# Fitting an antibody to a strand of transthyretin

A glutamate sits midway along a strand of transthyretin from mormyrid fish, offering a binder both a charged side chain and a backbone to pair with. Here we follow an antibody Fv, mutant by mutant, against the surface around it.

The target sequence: MTRTALSLLAAITVLFCDATPEDYKTCPLMVKVLDAVSGLPASAVKLEAYRHTDNNWSLIQEGATDNTGEVHGLIEEKDFVPGLYKVVFQTKAYWKSKDQEAFHETAEVIFTAHGQGHRHYTLALLLSPYSYSTTAVVTNPQE

The starting Fv: VH: QVQLQQSGAELVKPGASVKLSCKASGYTFTEFYMYWVKQRPGQGLEWIGEINPNNGDSNFNEKFKSKATLTVDKSSSTAYMQLSSLTSEDSAVYYCTRSAPFKYWGQGTLVTVSA VL: DIQMTQSPASLSVSVGETVTITCRASENINNNLAWYQQKQGKSPQLLVYAASNLADGVPSRFSGSGSGTQYSLKINSLQSEDFGSYYCQHYGSGPATFGGGTKLEIK

Backbone model:
């Protein structure tokens, strides 16, 4: 189920999280969304990143995927503390924009960050109208 | 660094329309919603609406649905708000701000509606 | 729509005093609440997000707290640069809504 998606997304290169040349950095948390029907990036997918604090999901940043199916800058390095995180993708609205019926209201990725030391995360999402799969690419920015 | 640069002050007549601009730099324009906020003199902040700059999808405060139209030009990383059928109630400073939470704000554009 | 009720509307205080501004939401907003400072003639600046997280560059004398429907911004040991207007804002699901504001003036 996920090996083809993993291989496709493992080729994600280091990108600037900041648009200025002097501030280029590896993104601490980014997303990559692929449309499995078209085989193209899923653009304009709304999403929200949350941190679990005080028994609540507190919104850190909202965004939408660009033409490459990506969002950079969901969180800055200094704010990316150890903890429980959730990214919610508004996938039904995406499929509605394609005139396709969809089953899921959203796709959600819930994960614990930095359990084995500070890491960077790419959340990969492969979308179909009646299914989705997700995998993570986890890198150590010190290597 | 992220910057939102708004167009200059406008002096307009009642019944006219005005188009305000907000040029974004320092980030990927299509990755974050752009919001618009109104502030009348000596008064608080009022959310007008938001736009997805990748596909142009907009949501509005119901109060402003017939007043405001939001658009973008992706090639210039610029968001626009058109205000129509202007009255004295529309005299205000208008801000653009990037996706919630609102960390980055434009400097504001003063619109004065005067006969 | 969620209504945000902010109090007080104005406050006259001296440098060095401690100030608390409150904000009540019409329903549970799950800590999706921000505080902004606006100085005369300037754009708003984010102070606090997610009810209690200080934004970058904000002095530690500012703090946010609360949950559910009740939230507070506290300014310890007020400085002269802290005078201005303060707004709470709900930014979770649904329309973003602002409180009515609190004008903080020098006594």
């Amino acid at each position: 189920m996920t090996r083809t998606a993993l291989s496709l997304l493992a080729a994600i290169t280091v990108l600037f999280c900041d648009a200025t040349p002097e501030d280029y950095k590896t993104c601490p948390l980014m997303v990559k969304v692929l449309d499995a029907v078209s085989g193209l990036p899923a653009s304009a997918v709304k999403l929200e990143a949350y941190r679990h604090t005080d028994n609540n999901w507190s919104l850190i940043q909202e965004g939408a995927t660009d033409n490459t199916g990506e969002v950079h800058g969901l969180i800055e390095e200094k704010d990316f503390v150890p903890g429980l995180y959730k990214v919610v993708f508004q996938t039904k609205a995406y499929w509605k924009s394609k005139d396709q019926e969809a089953f899921h209201e959203t796709a959600e990725v819930i994960f614990t960050a930095h359990g084995q030391g500070h890491r960077h995360y790419t959340l990969a999402l492969l979308l179909s109208p009646y299914s989705y799969s997700t995998t993570a690419v986890v890198t150590n920015p010190q290597e | 660094q992220v910057q939102l640069q708004q167009s200059g002050a406008e002096l307009v007549k009642p019944g006219a329309s005005v188009k305000l601009s907000c040029k974004a730099s320092g980030y990927t324009f299509t990755e974050f919603y752009m919001y618009w906020v109104k502030q009348r003199p000596g008064q608080g902040l009022e959310w007008i609406g938001e736009i997805n700059p990748n596909n142009g999808d907009s949501n509005f405060n119901e109060k402003f649905k017939s007043k405001a139209t939001l658009t973008v030009d992706k090639s210039s990383s610029t968001a626009y708000m058109q205000l129509s059928s202007l009255t004295s109630e529309d005299s205000a400073v208008y801000y653009c701000t990037r996706s919630a939470p609102f960390k980055y704000w434009g400097q504001g554009t003063l619109v004065t509606v005067s006969a | 729509d969620i209504q945000m009720t902010q109090s007080p509307a104005s406050l006259s205080v001296s440098v060095g005093e401690t100030v608390t501004i409150t904000c009540r939401a019409s329903e549970n907003i799950n800590n999706n609440l921000a505080w902004y400072q606006q100085k005369q003639g300037k754009s708003p600046q984010l102070l606090v997000y997610a009810a209690s997280n200080l934004a970058d560059g904000v002095p530690s004398r500012f703090s946010g707290s609360g949950s559910g429907t009740q939230y507070s911004l506290k300014i310890n040991s007020l400085q002269s640069e802290d005078f201005g207007s303060y707004y709470c804002q709900h930014y979770g699901s649904g329309p973003a809504t602002f409180g009515g504001g609190t004008k903080l003036e020098i006594k």

Every structure and outcome here is a computed prediction, untested by experiment. Binder residues carry H: or L: for the heavy or light chain, numbered sequentially along each, while unprefixed residues belong to the target. Each mutant is made from the best design so far, the parent sequence, which changes only where stated.

## H:E31P and L:N31K

Which binds more strongly, this mutant or the parent sequence? The parent is predicted to, by far. H:Glu31 pairs its backbone with Ala64 and hydrogen-bonds to His72, while L:Asn31 rests against Asn56. The mutant cannot be placed reliably. Proline lacks a backbone NH and a polar tip, making it the likelier culprit.

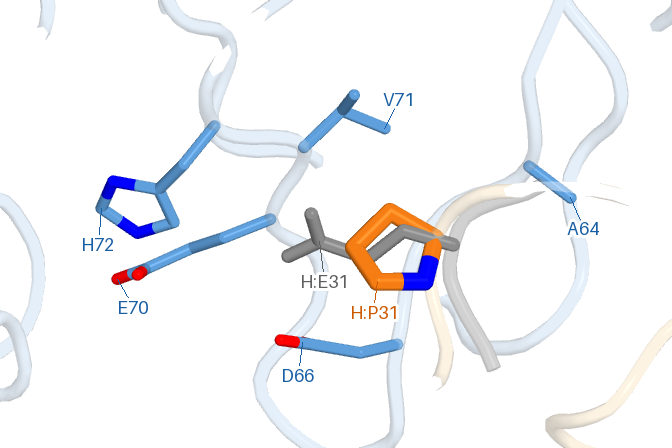
H:E31P beside Ala64, Asp66 and His72, with the old side chain gray, the new one orange and target residues blue. In every panel, a dashed line is a polar contact in that particular model; the description keeps to bonds found in a majority of the models.

## H:S99Q and L:N30T

Does binding rise after these mutations? No, predicted binding falls. H:Gln99 keeps serine's contact with Glu62 and reaches Gln61 and Gly63, but H:Tyr35 loses its hydrogen bond to Glu62, which suggests crowding. L:30 contributes little contact with either side chain.

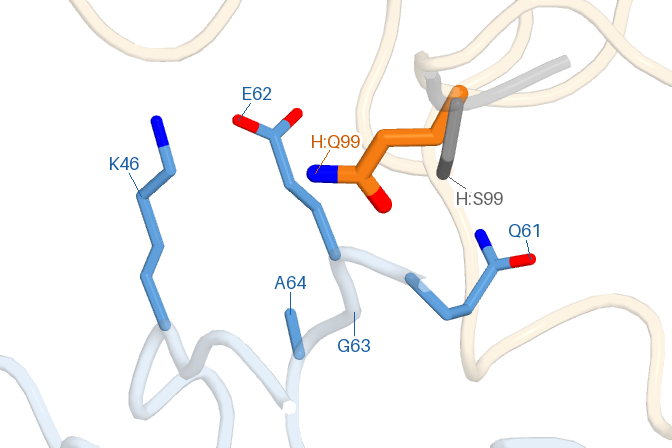
H:S99Q near Gln61, Glu62 and Gly63.

## H:N52Q and H:N55D

Does this pair make a better binder? Yes, in the model it does. The longer H:Gln52 settles against Ala64, which asparagine only grazes. H:Asp55 keeps the contact with Ala44, and its new negative charge adds a salt bridge to Lys46. Either could help, and both join the parent sequence.

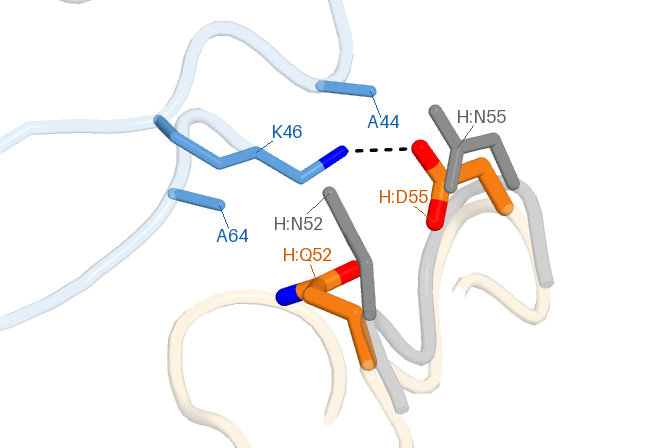
H:N55D and H:N52Q with Ala44, Lys46 and Ala64.

## H:Y33E and H:Q52F

Is this mutant an improvement or a regression? A large predicted regression. In the parent, H:Tyr33 leans on Lys46 and H:Gln52 on Ala64. The mutant yields no trustworthy complex, perhaps because an acid near Glu62 is repelled or because the new ring lacks room.

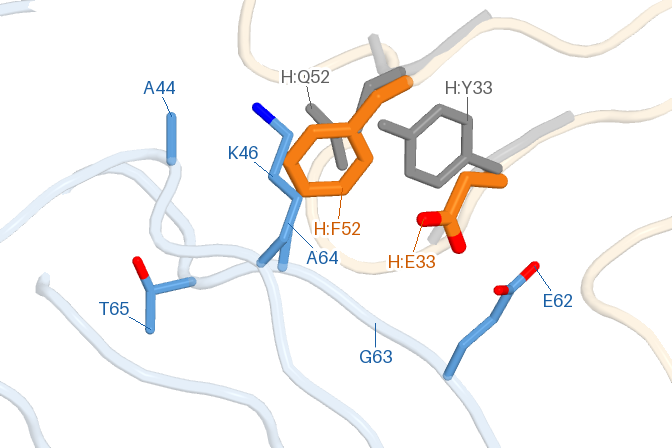
H:Y33E and H:Q52F overlaid on the parent's pose, near Lys46, Glu62 and Ala64.

## H:E31I and H:Y33E

Does this mutant hold the target more tightly? Seemingly not; its modelled grip loosens sharply, and its position becomes uncertain. Isoleucine's side chain cannot hydrogen-bond to His72, and the ring against Lys46 is gone again. Either loss could be responsible.

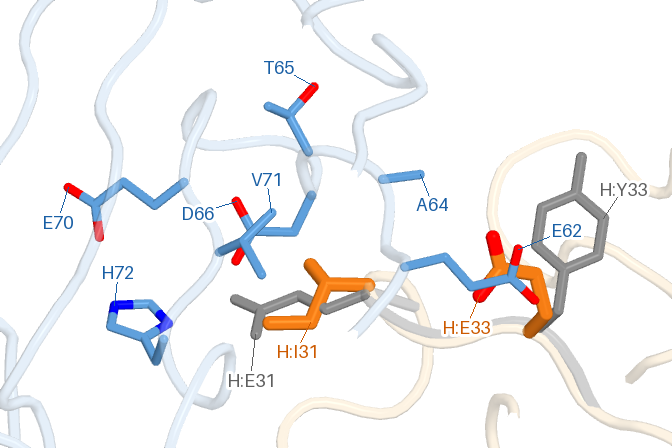
H:E31I and H:Y33E overlaid on the parent's pose, near Glu62, Asp66 and His72.

## H:E31V and H:S99E

Do these mutations tighten or loosen the modelled complex? They loosen it greatly, leaving no dependable arrangement to inspect. Valine removes the polar group facing His72, while glutamate replaces a small serine touching Glu62, plausibly adding both bulk and repulsion.

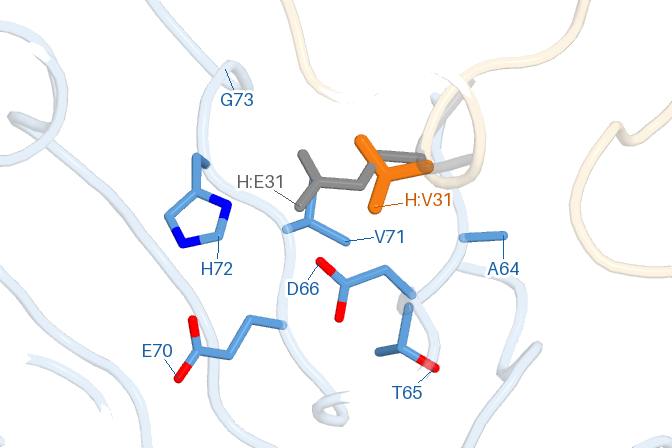
H:E31V overlaid on the parent's pose, near Ala64, Val71 and His72.

## H:Q52D and L:Y49L

Which is stronger, the mutant or the parent sequence? The parent, by a wide predicted margin. H:Asp52 leaves Ala64 and merely brushes the target's Asn55. In the framework, L:Leu49 lies against Leu59 and Ile60, whereas tyrosine only skims Ile60 and Asp79. The whole antibody sits differently, however, so these contacts are not simple additions to the old interface.

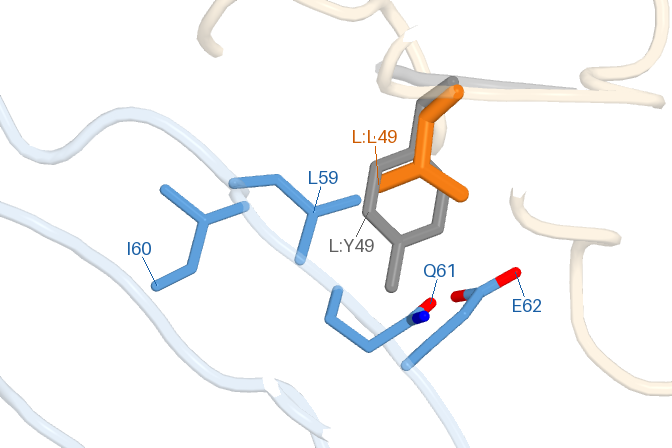
L:Y49L near Leu59 and Ile60, with the parent laid onto the mutant's pose.

## H:T28M and L:N32D

Does binding rise with this pair? No, it is predicted to fall. H:Thr28 rests on Asp66, which methionine hardly contacts. L:Asp32 loses asparagine's hydrogen bond to the Leu59 backbone, and L:Tyr91 loses its own as well. Aspartate lacks the amide's hydrogen-bond donor, which may explain why this end slips.

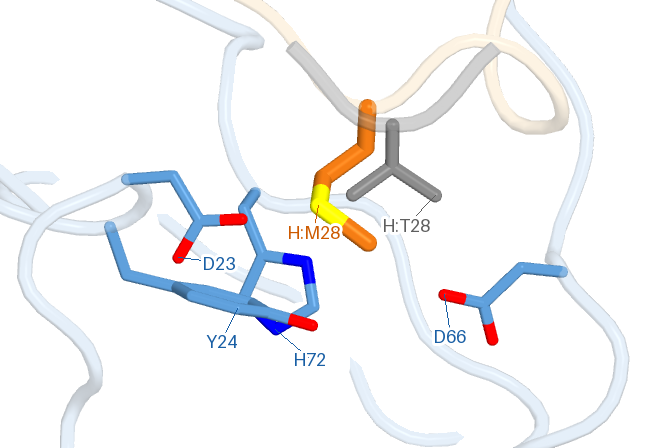
H:T28M near Asp23, Asp66 and His72.

## H:Y33T and L:N30D

Is the binder better for these mutations? No, it is predicted to be much worse. The parent sets H:Tyr33 against Lys46 and L:Asn30 against Asn56, but the mutant finds no convincing placement. Threonine may be too short to stand in for the ring.

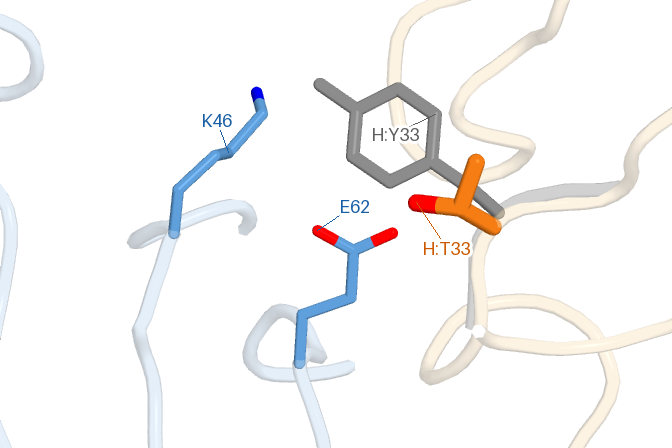
H:Y33T overlaid on the parent's pose, beside Lys46 and Glu62.

## H:F32N and L:N31H

Improvement or regression? The model gives a steep regression. H:Phe32 covers Gln61 and Gly73, whereas asparagine makes no lasting contact, and H:Tyr104 loses its hydrogen bond to Glu76. L:His31 turns a glancing contact with Asn56 into a hydrogen bond, apparently too little to compensate.

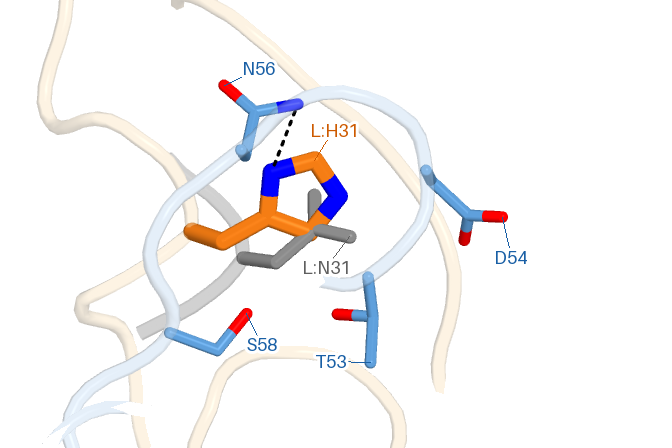
L:N31H near Thr53, Asp54, Asn56 and Ser58.

## H:Y33F and H:S58T

Does this mutant grip the target more tightly? Seemingly yes, by prediction. H:Phe33 keeps tyrosine's contact with Lys46 and also lies against Glu62 and Gly63, perhaps fitting more snugly without the hydroxyl. H:58 has no consistent target contact before or after, though an indirect effect is possible. Both mutations are carried forward.

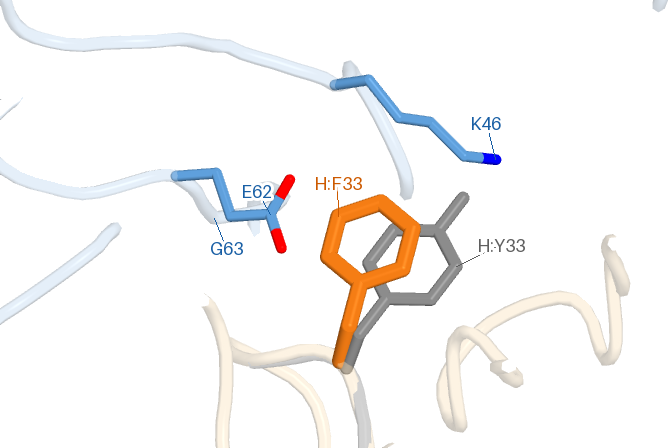
H:Y33F with Lys46, Glu62 and Gly63.

## H:Q52N and H:A100G

Does this pair tighten or loosen the computed complex? It loosens it. The shorter H:Asn52 scarcely reaches Lys46 and Ala64, and the H:Asp55 salt bridge disappears. H:Gly100 loses alanine's backbone hydrogen bonds to Gln61 and Glu62, possibly because glycine makes this part of the loop too flexible.

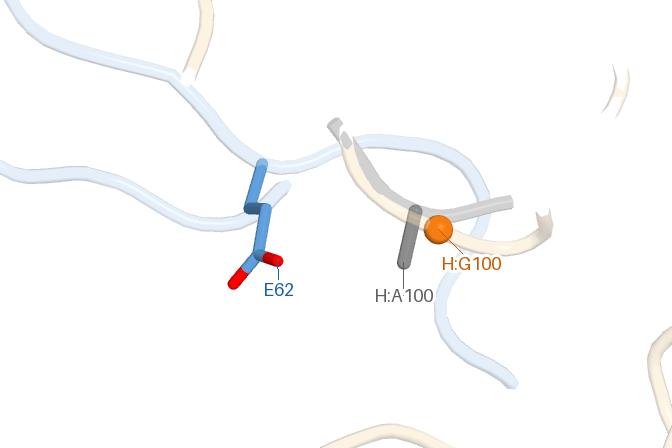
H:A100G beside Glu62.

## H:N54F and H:S99T

Does the mutant or the parent sequence bind more strongly? The parent is predicted to be far stronger. H:Phe54 spreads over Ser43, Ala44, Asp66 and Asn67 but gives up asparagine's hydrogen bonds to Ser43 and the Thr65 backbone. H:Asp55 also parts from Lys46. H:Thr99 stays on Glu62 and bonds to Gln61, yet the polar losses seem to dominate.

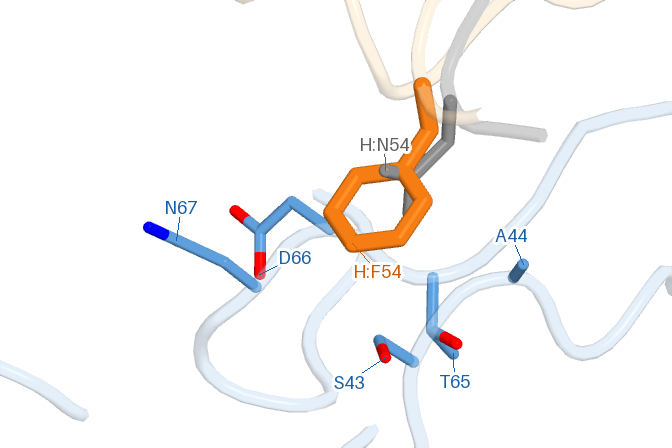
H:N54F near Ser43, Ala44, Thr65 and Asn67.

## H:S99G and H:A100K

Does binding rise after these neighbouring mutations? Yes, predicted binding rises. H:Gly99 trades serine's contact with Glu62 for a backbone hydrogen bond to Gln61. H:Lys100 keeps alanine's backbone bonds and now rests against Glu62. A positive charge should suit that acid, although no salt bridge appears. Both mutations enter the parent sequence.

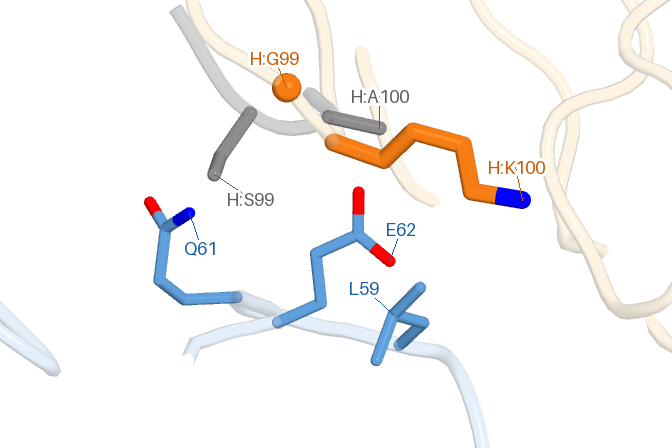
H:A100K and H:S99G with Leu59, Gln61 and Glu62.

## L:N30I and L:Y49F

Do these mutations make a better binder? No, it is predicted to be about the same. L:30 remains at the fringe, near Trp57. L:Phe49 makes firmer contact than tyrosine, resting on Ile60, and L:Asn53 gains a hydrogen bond to Arg51. The contacts do not explain why these additions bring no benefit.

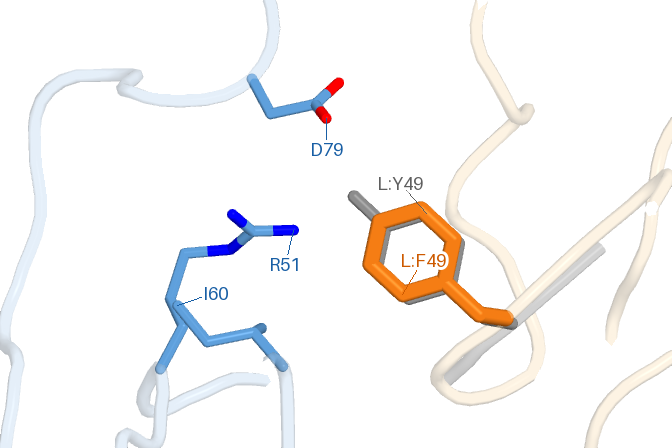
L:Y49F near Arg51, Ile60 and Asp79.

## H:F33H and L:Y49R

Is this a step forward or back for binding? A long step back, in the model. H:His33 hydrogen-bonds to Glu62 but abandons phenylalanine's contacts with Lys46 and Gly63. L:Arg49, replacing a marginal tyrosine, bonds to the Ile60 backbone. Meanwhile H:Tyr35 and H:Lys100 lose hydrogen bonding to Glu62, as does L:Tyr91 to Leu59. The new polar groups may disrupt a better network.

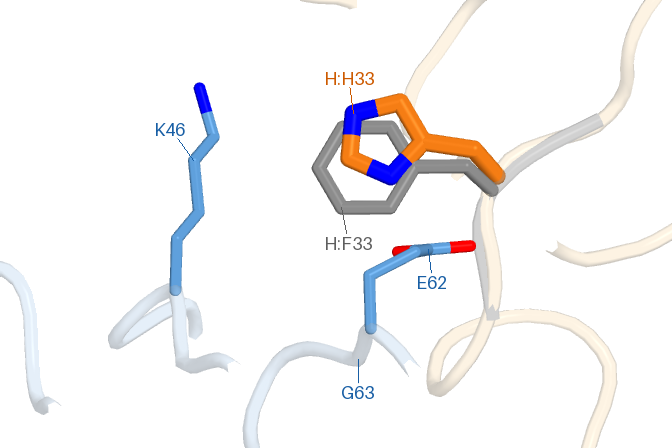
H:F33H with Lys46, Glu62 and Gly63.

## H:D57E and L:D56E

Do these longer acids hold the target more tightly? Seemingly not; the predicted grip stays similar. H:Glu57 preserves aspartate's salt bridge to Lys46. L:Glu56 adds one to Lys78 but remains near the like-charged Glu76, and its extra flexibility may offset the gain.

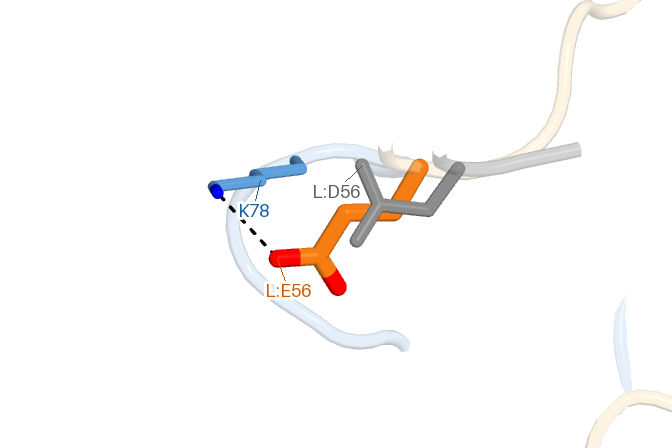
L:D56E beside Lys78.

## What this target wants

The best design carries H:Y33F, H:N52Q, H:N55D, H:S58T, H:S99G and H:A100K, with the light chain unchanged. It is predicted to bind far better than the starting Fv, through a confidently modelled interface.

Its sequence: VH: QVQLQQSGAELVKPGASVKLSCKASGYTFTEFFMYWVKQRPGQGLEWIGEIQPNDGDTNFNEKFKSKATLTVDKSSSTAYMQLSSLTSEDSAVYYCTRGKPFKYWGQGTLVTVSA VL: DIQMTQSPASLSVSVGETVTITCRASENINNNLAWYQQKQGKSPQLLVYAASNLADGVPSRFSGSGSGTQYSLKINSLQSEDFGSYYCQHYGSGPATFGGGTKLEIK

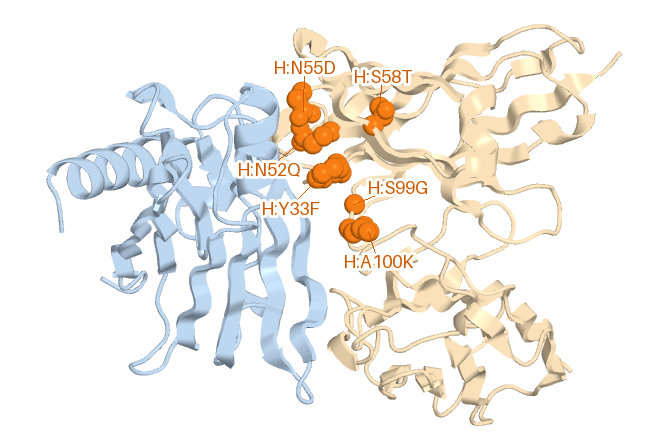
The final complex, with the target pale blue, the binder pale orange and the mutated side chains as orange spheres.

Because the mutations come in pairs, preferences at single positions are inferences. The predictions favor hydrogen bonds along the strand's backbone: L:Asn32 and L:Tyr91 to Leu59, H:Lys100 to Glu62, and H:Glu31 to Ala64. Beside these, they favor glutamate's polar tip at H:31 for His72, phenylalanines at H:32 and H:33, and a tiny residue at H:99 next to the long, basic H:Lys100. Around Lys46, they prefer acids at H:55 and H:57, glutamine's reach at H:52 and a hydrogen-bonding asparagine at H:54.

The predictions disfavor nonpolar residues at H:31, polar replacements for the rings at H:32 and H:33, and added bulk at H:54 or H:99. Extra contacts at the light chain's rim appear to offer little, so keeping the central hydrogen bonds and aromatic packing comes first.